Engineer: The target is the bacterial addiction module toxin RelE: MNLTLIITPEFARAVKSLLKKYRLILNDLKTLEQELSTGEAKAVELGRNCYKTRLPNSSIPVGKSGGFRIIYFYKKDDKIYLLDIYSKTEMGNIRDARLIEILKSNHLE

The starting nanobody, numbered sequentially like the target, is: DVQLVESGGGLVQPGGSLRLSCAASESISGMPILAWYRQGPGEQRELVAVIFSFRSTYYADSVKGRFTISRDNAKNMVYLLMSNLRPEDTAVYYCNRASDSPWGQGTQVTVSS

Predicted structure:
Amino acid sequence: MNLTLIITPEFARAVKSLLKKYRLILNDLKTLEQELSTGEAKAVELGRNCYKTRLPNSSIPVGKSGGFRIIYFYKKDDKIYLLDIYSKTEMGNIRDARLIEILKSNHLE
Amino acid sequence: DVQLVESGGGLVQPGGSLRLSCAASESISGMPILAWYRQGPGEQRELVAVIFSFRSTYYADSVKGRFTISRDNAKNMVYLLMSNLRPEDTAVYYCNRASDSPWGQGTQVTVSS
């Protein structure tokens, strides 16, 4: 299975914001495609073909304060749109209104 | 596969300047996050600079004020302009994007008198 990961502008803005605190976030992101392709990522369904999965945060001690959460949209033909990323310690769950807004902006409805 | 090929490295004296280039095999307009990394002798690969499609940049503290990252979407190129080079900048430099892309061969920069 070959997944195509598409980074949305909203995801990239979230990465820029997190980069200020978590200097290794780009290294962490390089493993995401492989983890999703092998089925090793454990995803929670959010509806609207959207999912939430975890990504380890190498900038913090192992086993402390949870890692990143990545929100993505799964489109047919193995395309995955990355919609948002946040640290669990800073935010619990993505709000429905934000999710809908990101989907509209990227024409993913 | 997207391929990113680095070039422009060489031998330069301390205080000198060098421009690195990164050519992409696909349009970089679809790559919102592009970065330069470097790996010195016996060291781990470290982030040097990031450029986002919305023009924001980020620099490691060790290069801030001396290095400038830029992108040219029309030419599918990413650049790293290095000024006031120091021996500590000696490394193999790599260009990559935020997704799971293979590392290229890199380009060697050597700063010595």

Analyst: All structures and binding outcomes here are computer predictions, not measurements.

Engineer: The first design puts leucine in place of the binder's Phe52, in CDR2, which rests against target Lys16. Does it bind more tightly than the start?

Analyst: No, far less tightly by prediction, and the model finds no convincing complex. This arrangement may depend on the ring's broad surface. The start remains our reference.

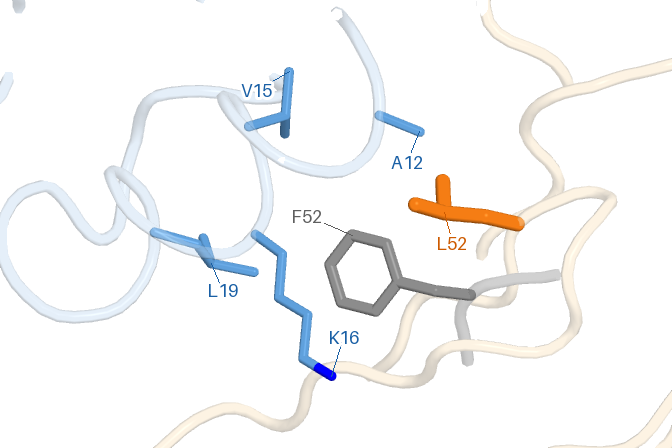
Leucine in place of Phe52 near target Ala12, Val15, Lys16 and Leu19, with the old side chain gray, the new orange and target residues blue. In every panel, a dashed line is a polar contact in that particular model; a bond that most other predictions lack is treated as absent in the text.

Engineer: Is alanine in place of Ser29, a CDR1 residue with no steady target contact, tolerated?

Analyst: Yes, with predicted affinity about unchanged. Alanine finds no partner either, and binder Tyr58 loses a hydrogen bond to target Arg23 at no evident cost. The reference stays.

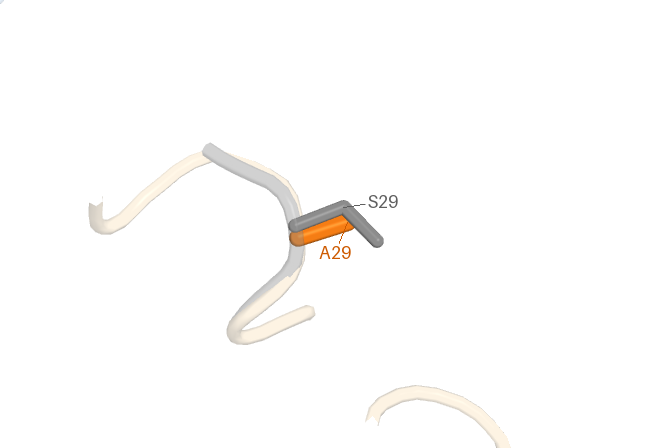
Alanine in place of Ser29, with no target residue close enough to draw.

Engineer: In CDR3, Ser99 hydrogen-bonds through its backbone to target Lys30. How would you characterise glutamate in its place?

Analyst: Predicted binding improves, making this the reference. The binder shifts, and the backbone bond now goes to target Asn27. Binder Pro32, Ile33 and Phe52 gain contacts with target Glu33, Leu29 and Ile7 respectively, while some other hydrophobic contacts go. The benefit may come from this reseating.

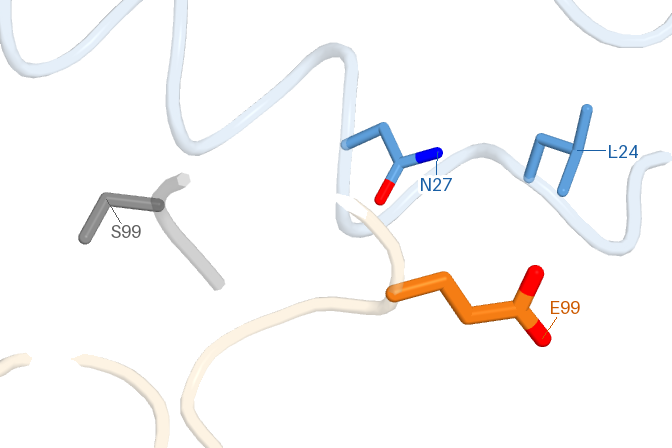
Glutamate in place of Ser99 near target Leu24 and Asn27, with the old binder laid onto the new pose.

Engineer: Phe52 now lies against target Ile7, Ala12 and Val15. Does serine in its place bind more tightly?

Analyst: No, predicted binding is far weaker, with no reliable pose. A small polar residue probably cannot cover that hydrophobic patch. Phenylalanine stays.

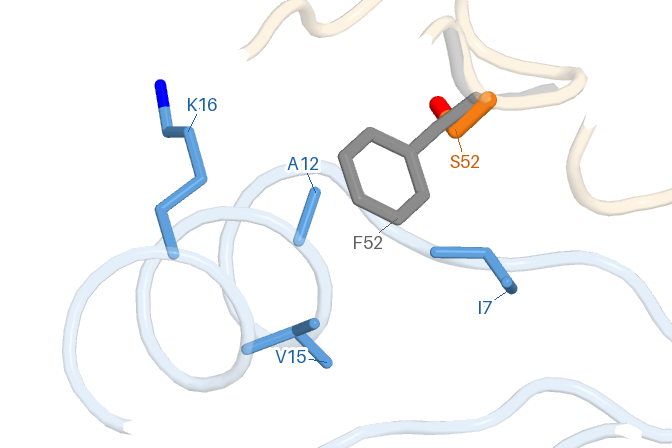
Serine in place of Phe52, laid onto the earlier pose near target Ile7, Ala12, Val15 and Lys16.

Engineer: Is glutamine tolerated in place of Glu99, with its backbone bond to target Asn27?

Analyst: Yes, computed affinity is about the same. Glutamine keeps that bond and adds one to the backbone of target Arg23, so the charge seems dispensable. The reference keeps glutamate.

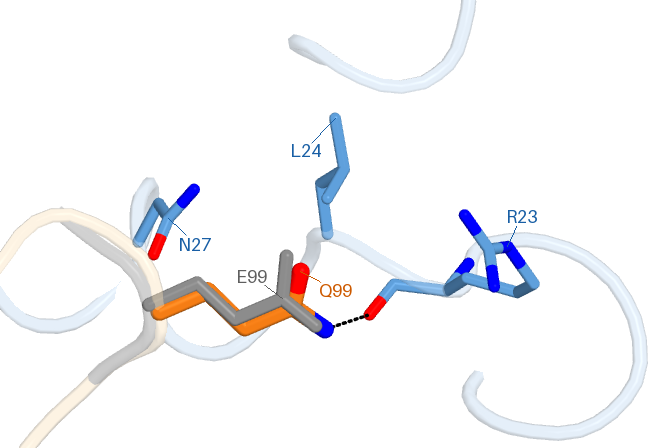
Glutamine in place of Glu99 near target Arg23, Leu24 and Asn27.

Engineer: Take isoleucine in place of Met31 and leucine in place of Pro32, in CDR1. Met31 has no steady partner, while Pro32 touches target Ile7 and Glu33. What happens to binding?

Analyst: It is predicted to improve, and both mutations enter the reference. Leu32 keeps those partners and reaches target Leu5, while Ile31 just grazes Glu33. Elsewhere, binder Arg97 gains contact with target Lys30, and binder Ser53 loses a hydrogen bond. Fuller coverage of the target's hydrophobic strand is a plausible reason, but neither mutation is isolated.

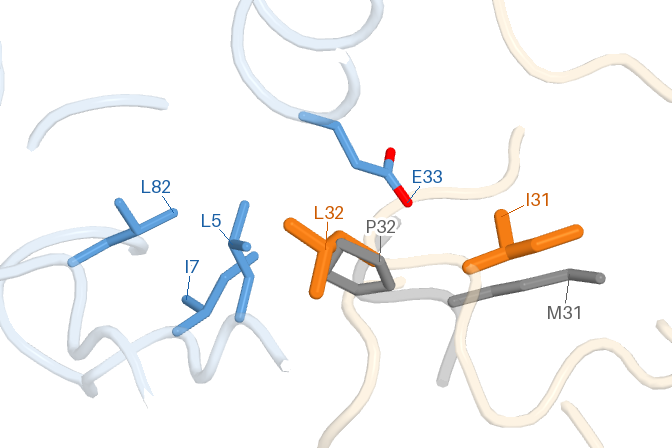
Isoleucine in place of Met31 and leucine in place of Pro32, near target Leu5, Ile7, Glu33 and Leu82.

Engineer: Binder Glu99 and Asp100 now form salt bridges with target Arg23 and Lys30 respectively, and both bond to Asn27. Do glutamine in place of Glu99 and asparagine in place of Asp100 tighten binding?

Analyst: No, it is modelled as about equally tight, so the reference stands. The salt bridges go, but the backbone bonds to Asn27 survive and Asn100 hydrogen-bonds to Lys30. Neutral polar groups apparently suffice.

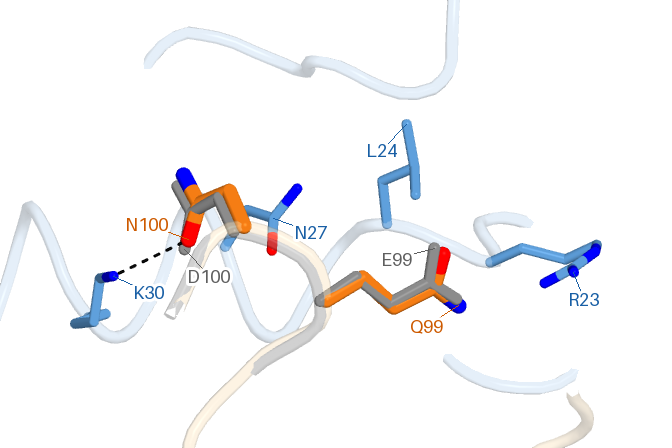
Glutamine in place of Glu99 and asparagine in place of Asp100, near target Arg23, Leu24, Asn27 and Lys30.

Engineer: Are aspartate in place of Gly30 and valine in place of Phe52 tolerated? Gly30 skims target Glu33, and Phe52 covers target Ile7, Ala12, Val15 and Lys16.

Analyst: No, predicted affinity drops, and neither is kept. Valine reaches only Ile7 and Ala12, and Asp30 puts a negative charge near Glu33. Either could contribute.

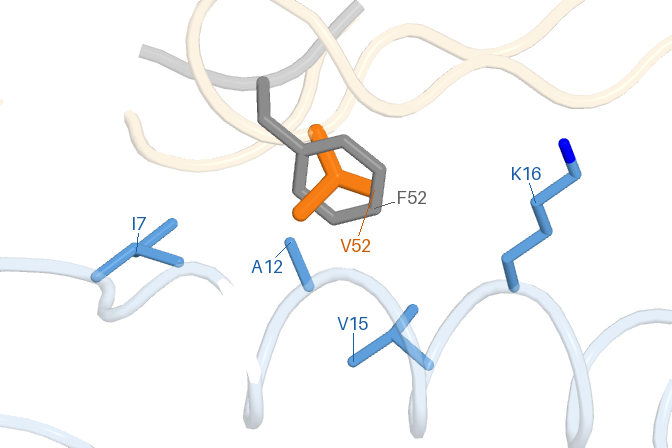
Valine in place of Phe52 near target Ile7, Ala12, Val15 and Lys16.

Engineer: Characterise tyrosine in place of Leu32 with tryptophan in place of Asp100. Leu32 touches target Leu5, Ile7 and Glu33, while Asp100 holds target Asn27 and Lys30.

Analyst: Predicted binding is severely impaired, so both are dropped. The binder shifts: Trp100 occupies the patch Leu32 held, and Tyr32 moves toward target Thr8, Pro9 and Ala12. The bulky pair seems to displace a better arrangement, sacrificing Asp100's polar contacts.

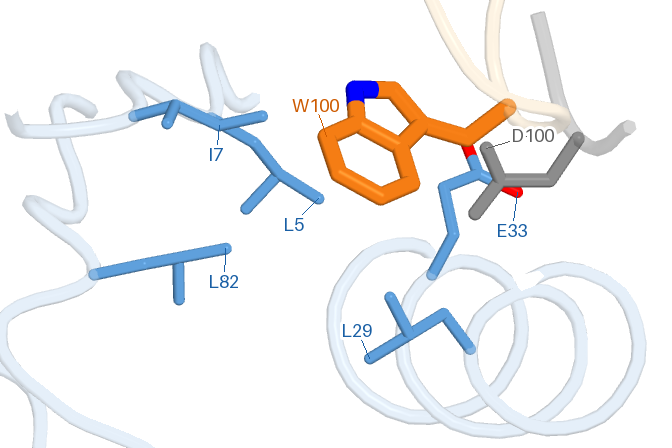
Tryptophan in place of Asp100 near target Leu5, Ile7, Leu29, Glu33 and Leu82, with the old binder laid onto the new pose.

Engineer: Val50, in CDR2, lightly brushes target Leu19 and Leu26. Does glutamate in its place, with serine in place of Asp100, the partner of target Asn27 and Lys30, bind more tightly?

Analyst: No, far less tightly in the model, which cannot settle on a complex. A charge beside the leucines is a likely problem, though serine may also contribute. The reference holds.

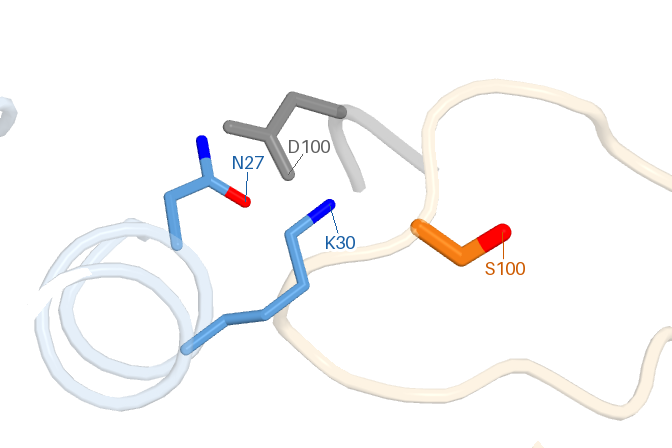
Serine in place of Asp100, laid onto the earlier pose near target Asn27 and Lys30.

Engineer: Is lysine tolerated in place of Ser101, which hydrogen-bonds to target Lys30 from CDR3?

Analyst: Yes, expected affinity is about level. Lys101 only grazes Lys30, and binder Asp100 loses Asn27, while binder Ala98 gains contact with Lys30. The loop seems able to adjust. Serine stays.

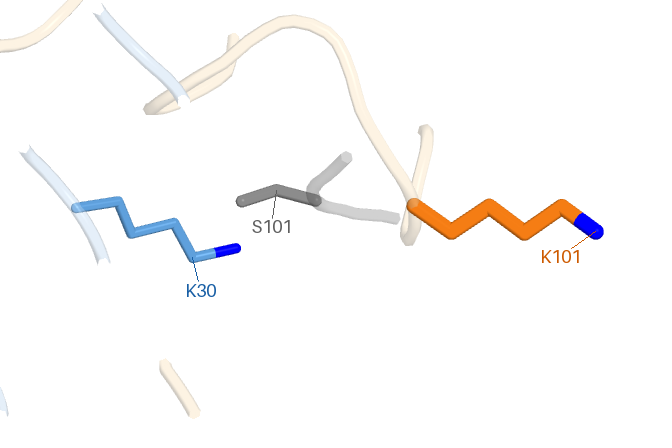
Lysine in place of Ser101 near target Lys30.

Engineer: What is the outcome of leucine in place of Phe52 with asparagine in place of Phe54? Phe52 spans target Ile7, Ala12, Val15 and Lys16, while Phe54 hardly reaches Ile7.

Analyst: Improved predicted binding, giving a new reference. Leu52 keeps Ile7 and Ala12, and Asn54 settles against Ile7. The contacts don't readily explain the gain. Leucine alone fares badly in the starting design, so its value probably depends on the shifted pose, Asn54 or other intervening mutations.

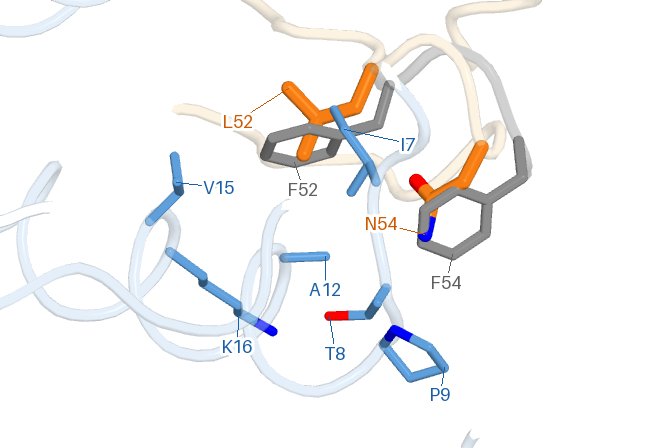
Leucine in place of Phe52 and asparagine in place of Phe54, near target Ile7, Thr8, Pro9, Ala12, Val15 and Lys16.

Engineer: Do proline in place of Ile33 and methionine in place of Ala98 tighten binding? Ile33 sits against target Leu26 and Leu29, and Ala98 against target Leu26 and Asn27.

Analyst: No, predicted binding is much weaker, with no dependable pose, and neither is kept. Proline could distort CDR1, or methionine could crowd the target helix.

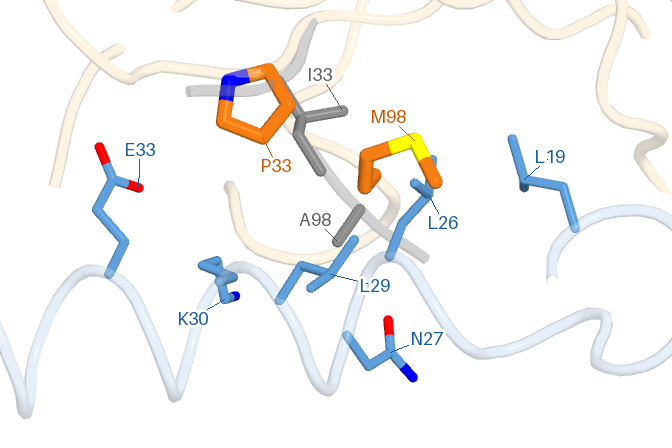
Proline in place of Ile33 and methionine in place of Ala98, laid onto the earlier pose near target Leu19, Leu26, Asn27, Leu29, Lys30 and Glu33.

Engineer: Are glycine in place of Tyr58 and isoleucine in place of Arg97 tolerated? Tyr58 leans on target Leu19, while Arg97 lies along target Lys30 and forms a salt bridge with Glu33.

Analyst: No, computed affinity falls sharply and no credible complex emerges. Removing the ring, the charge or both could be responsible. The reference is unchanged.

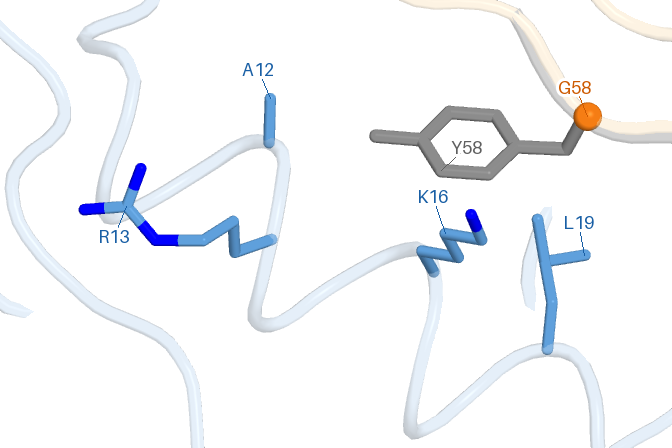
Glycine in place of Tyr58, laid onto the earlier pose near target Ala12, Arg13, Lys16 and Leu19.

Engineer: Characterise isoleucine in place of Leu32, which touches target Leu5, Ile7 and Glu33, with tryptophan in place of Arg97, the partner of target Lys30 and Glu33.

Analyst: Predicted binding is heavily impaired, so neither is kept. Ile32 retains leucine's contacts, while Trp97 still touches Lys30 but loses the salt bridge. That points to Arg97, without isolating it.

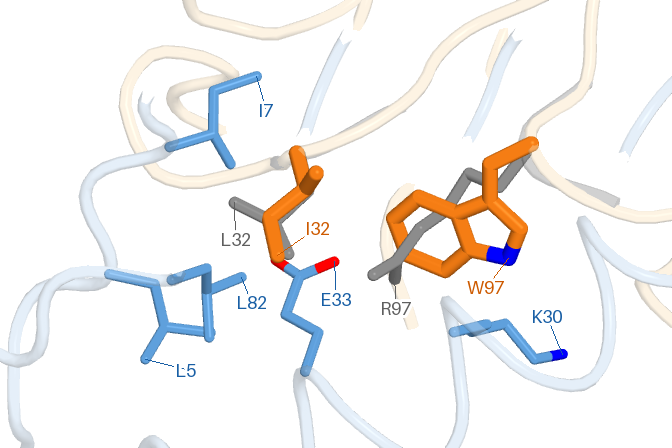
Isoleucine in place of Leu32 and tryptophan in place of Arg97, near target Leu5, Ile7, Lys30, Glu33 and Leu82.

Engineer: Val50 now rests on target Leu26. Does glutamate in its place, alone, bind more tightly?

Analyst: No, far less tightly by prediction. Glu50 only skims target Val15, Leu19 and Leu26, where its charge probably loses water without gaining a partner. This could also account for the earlier result with Ser100. Valine stays.

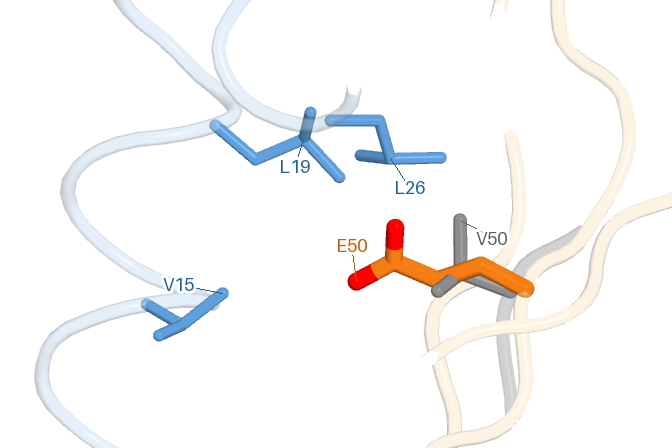
Glutamate in place of Val50 near target Val15, Leu19 and Leu26.

Engineer: Which design is best overall?

Analyst: The reference carrying Ile31, Leu32, Leu52, Asn54 and Glu99, predicted to bind far better than the start: DVQLVESGGGLVQPGGSLRLSCAASESISGILILAWYRQGPGEQRELVAVILSNRSTYYADSVKGRFTISRDNAKNMVYLLMSNLRPEDTAVYYCNRAEDSPWGQGTQVTVSS

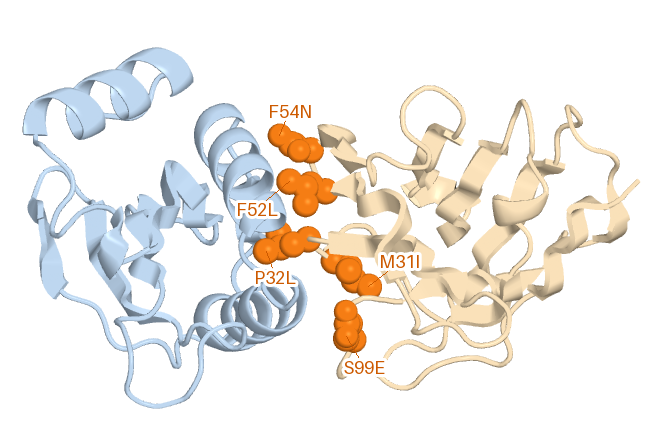
The final complex, with the target pale blue, the binder pale orange and side chains that differ from the start as orange spheres.

Engineer: What does this target want from a binder?

Analyst: The predictions favor hydrophobic cover for target Leu5, Ile7, Ala12, Leu19, Leu26 and Leu29, supplied by binder Leu32, Ile33, Val50, Leu52 and Tyr58. Position 52 does best with phenylalanine or, in the final context alongside Asn54, leucine.

In CDR3, they favor arginine at 97 facing target Glu33 and a small residue at 98, though both inferences rest on paired mutations. Positions 99 and 100 suit acids or their amides, with backbone bonds to target Asn27, while 101 also accepts lysine.

They argue against glutamate at 50, serine at 52 and bulky aromatics at 32 and 100 together, and suggest caution with proline at 33 or glycine at 58.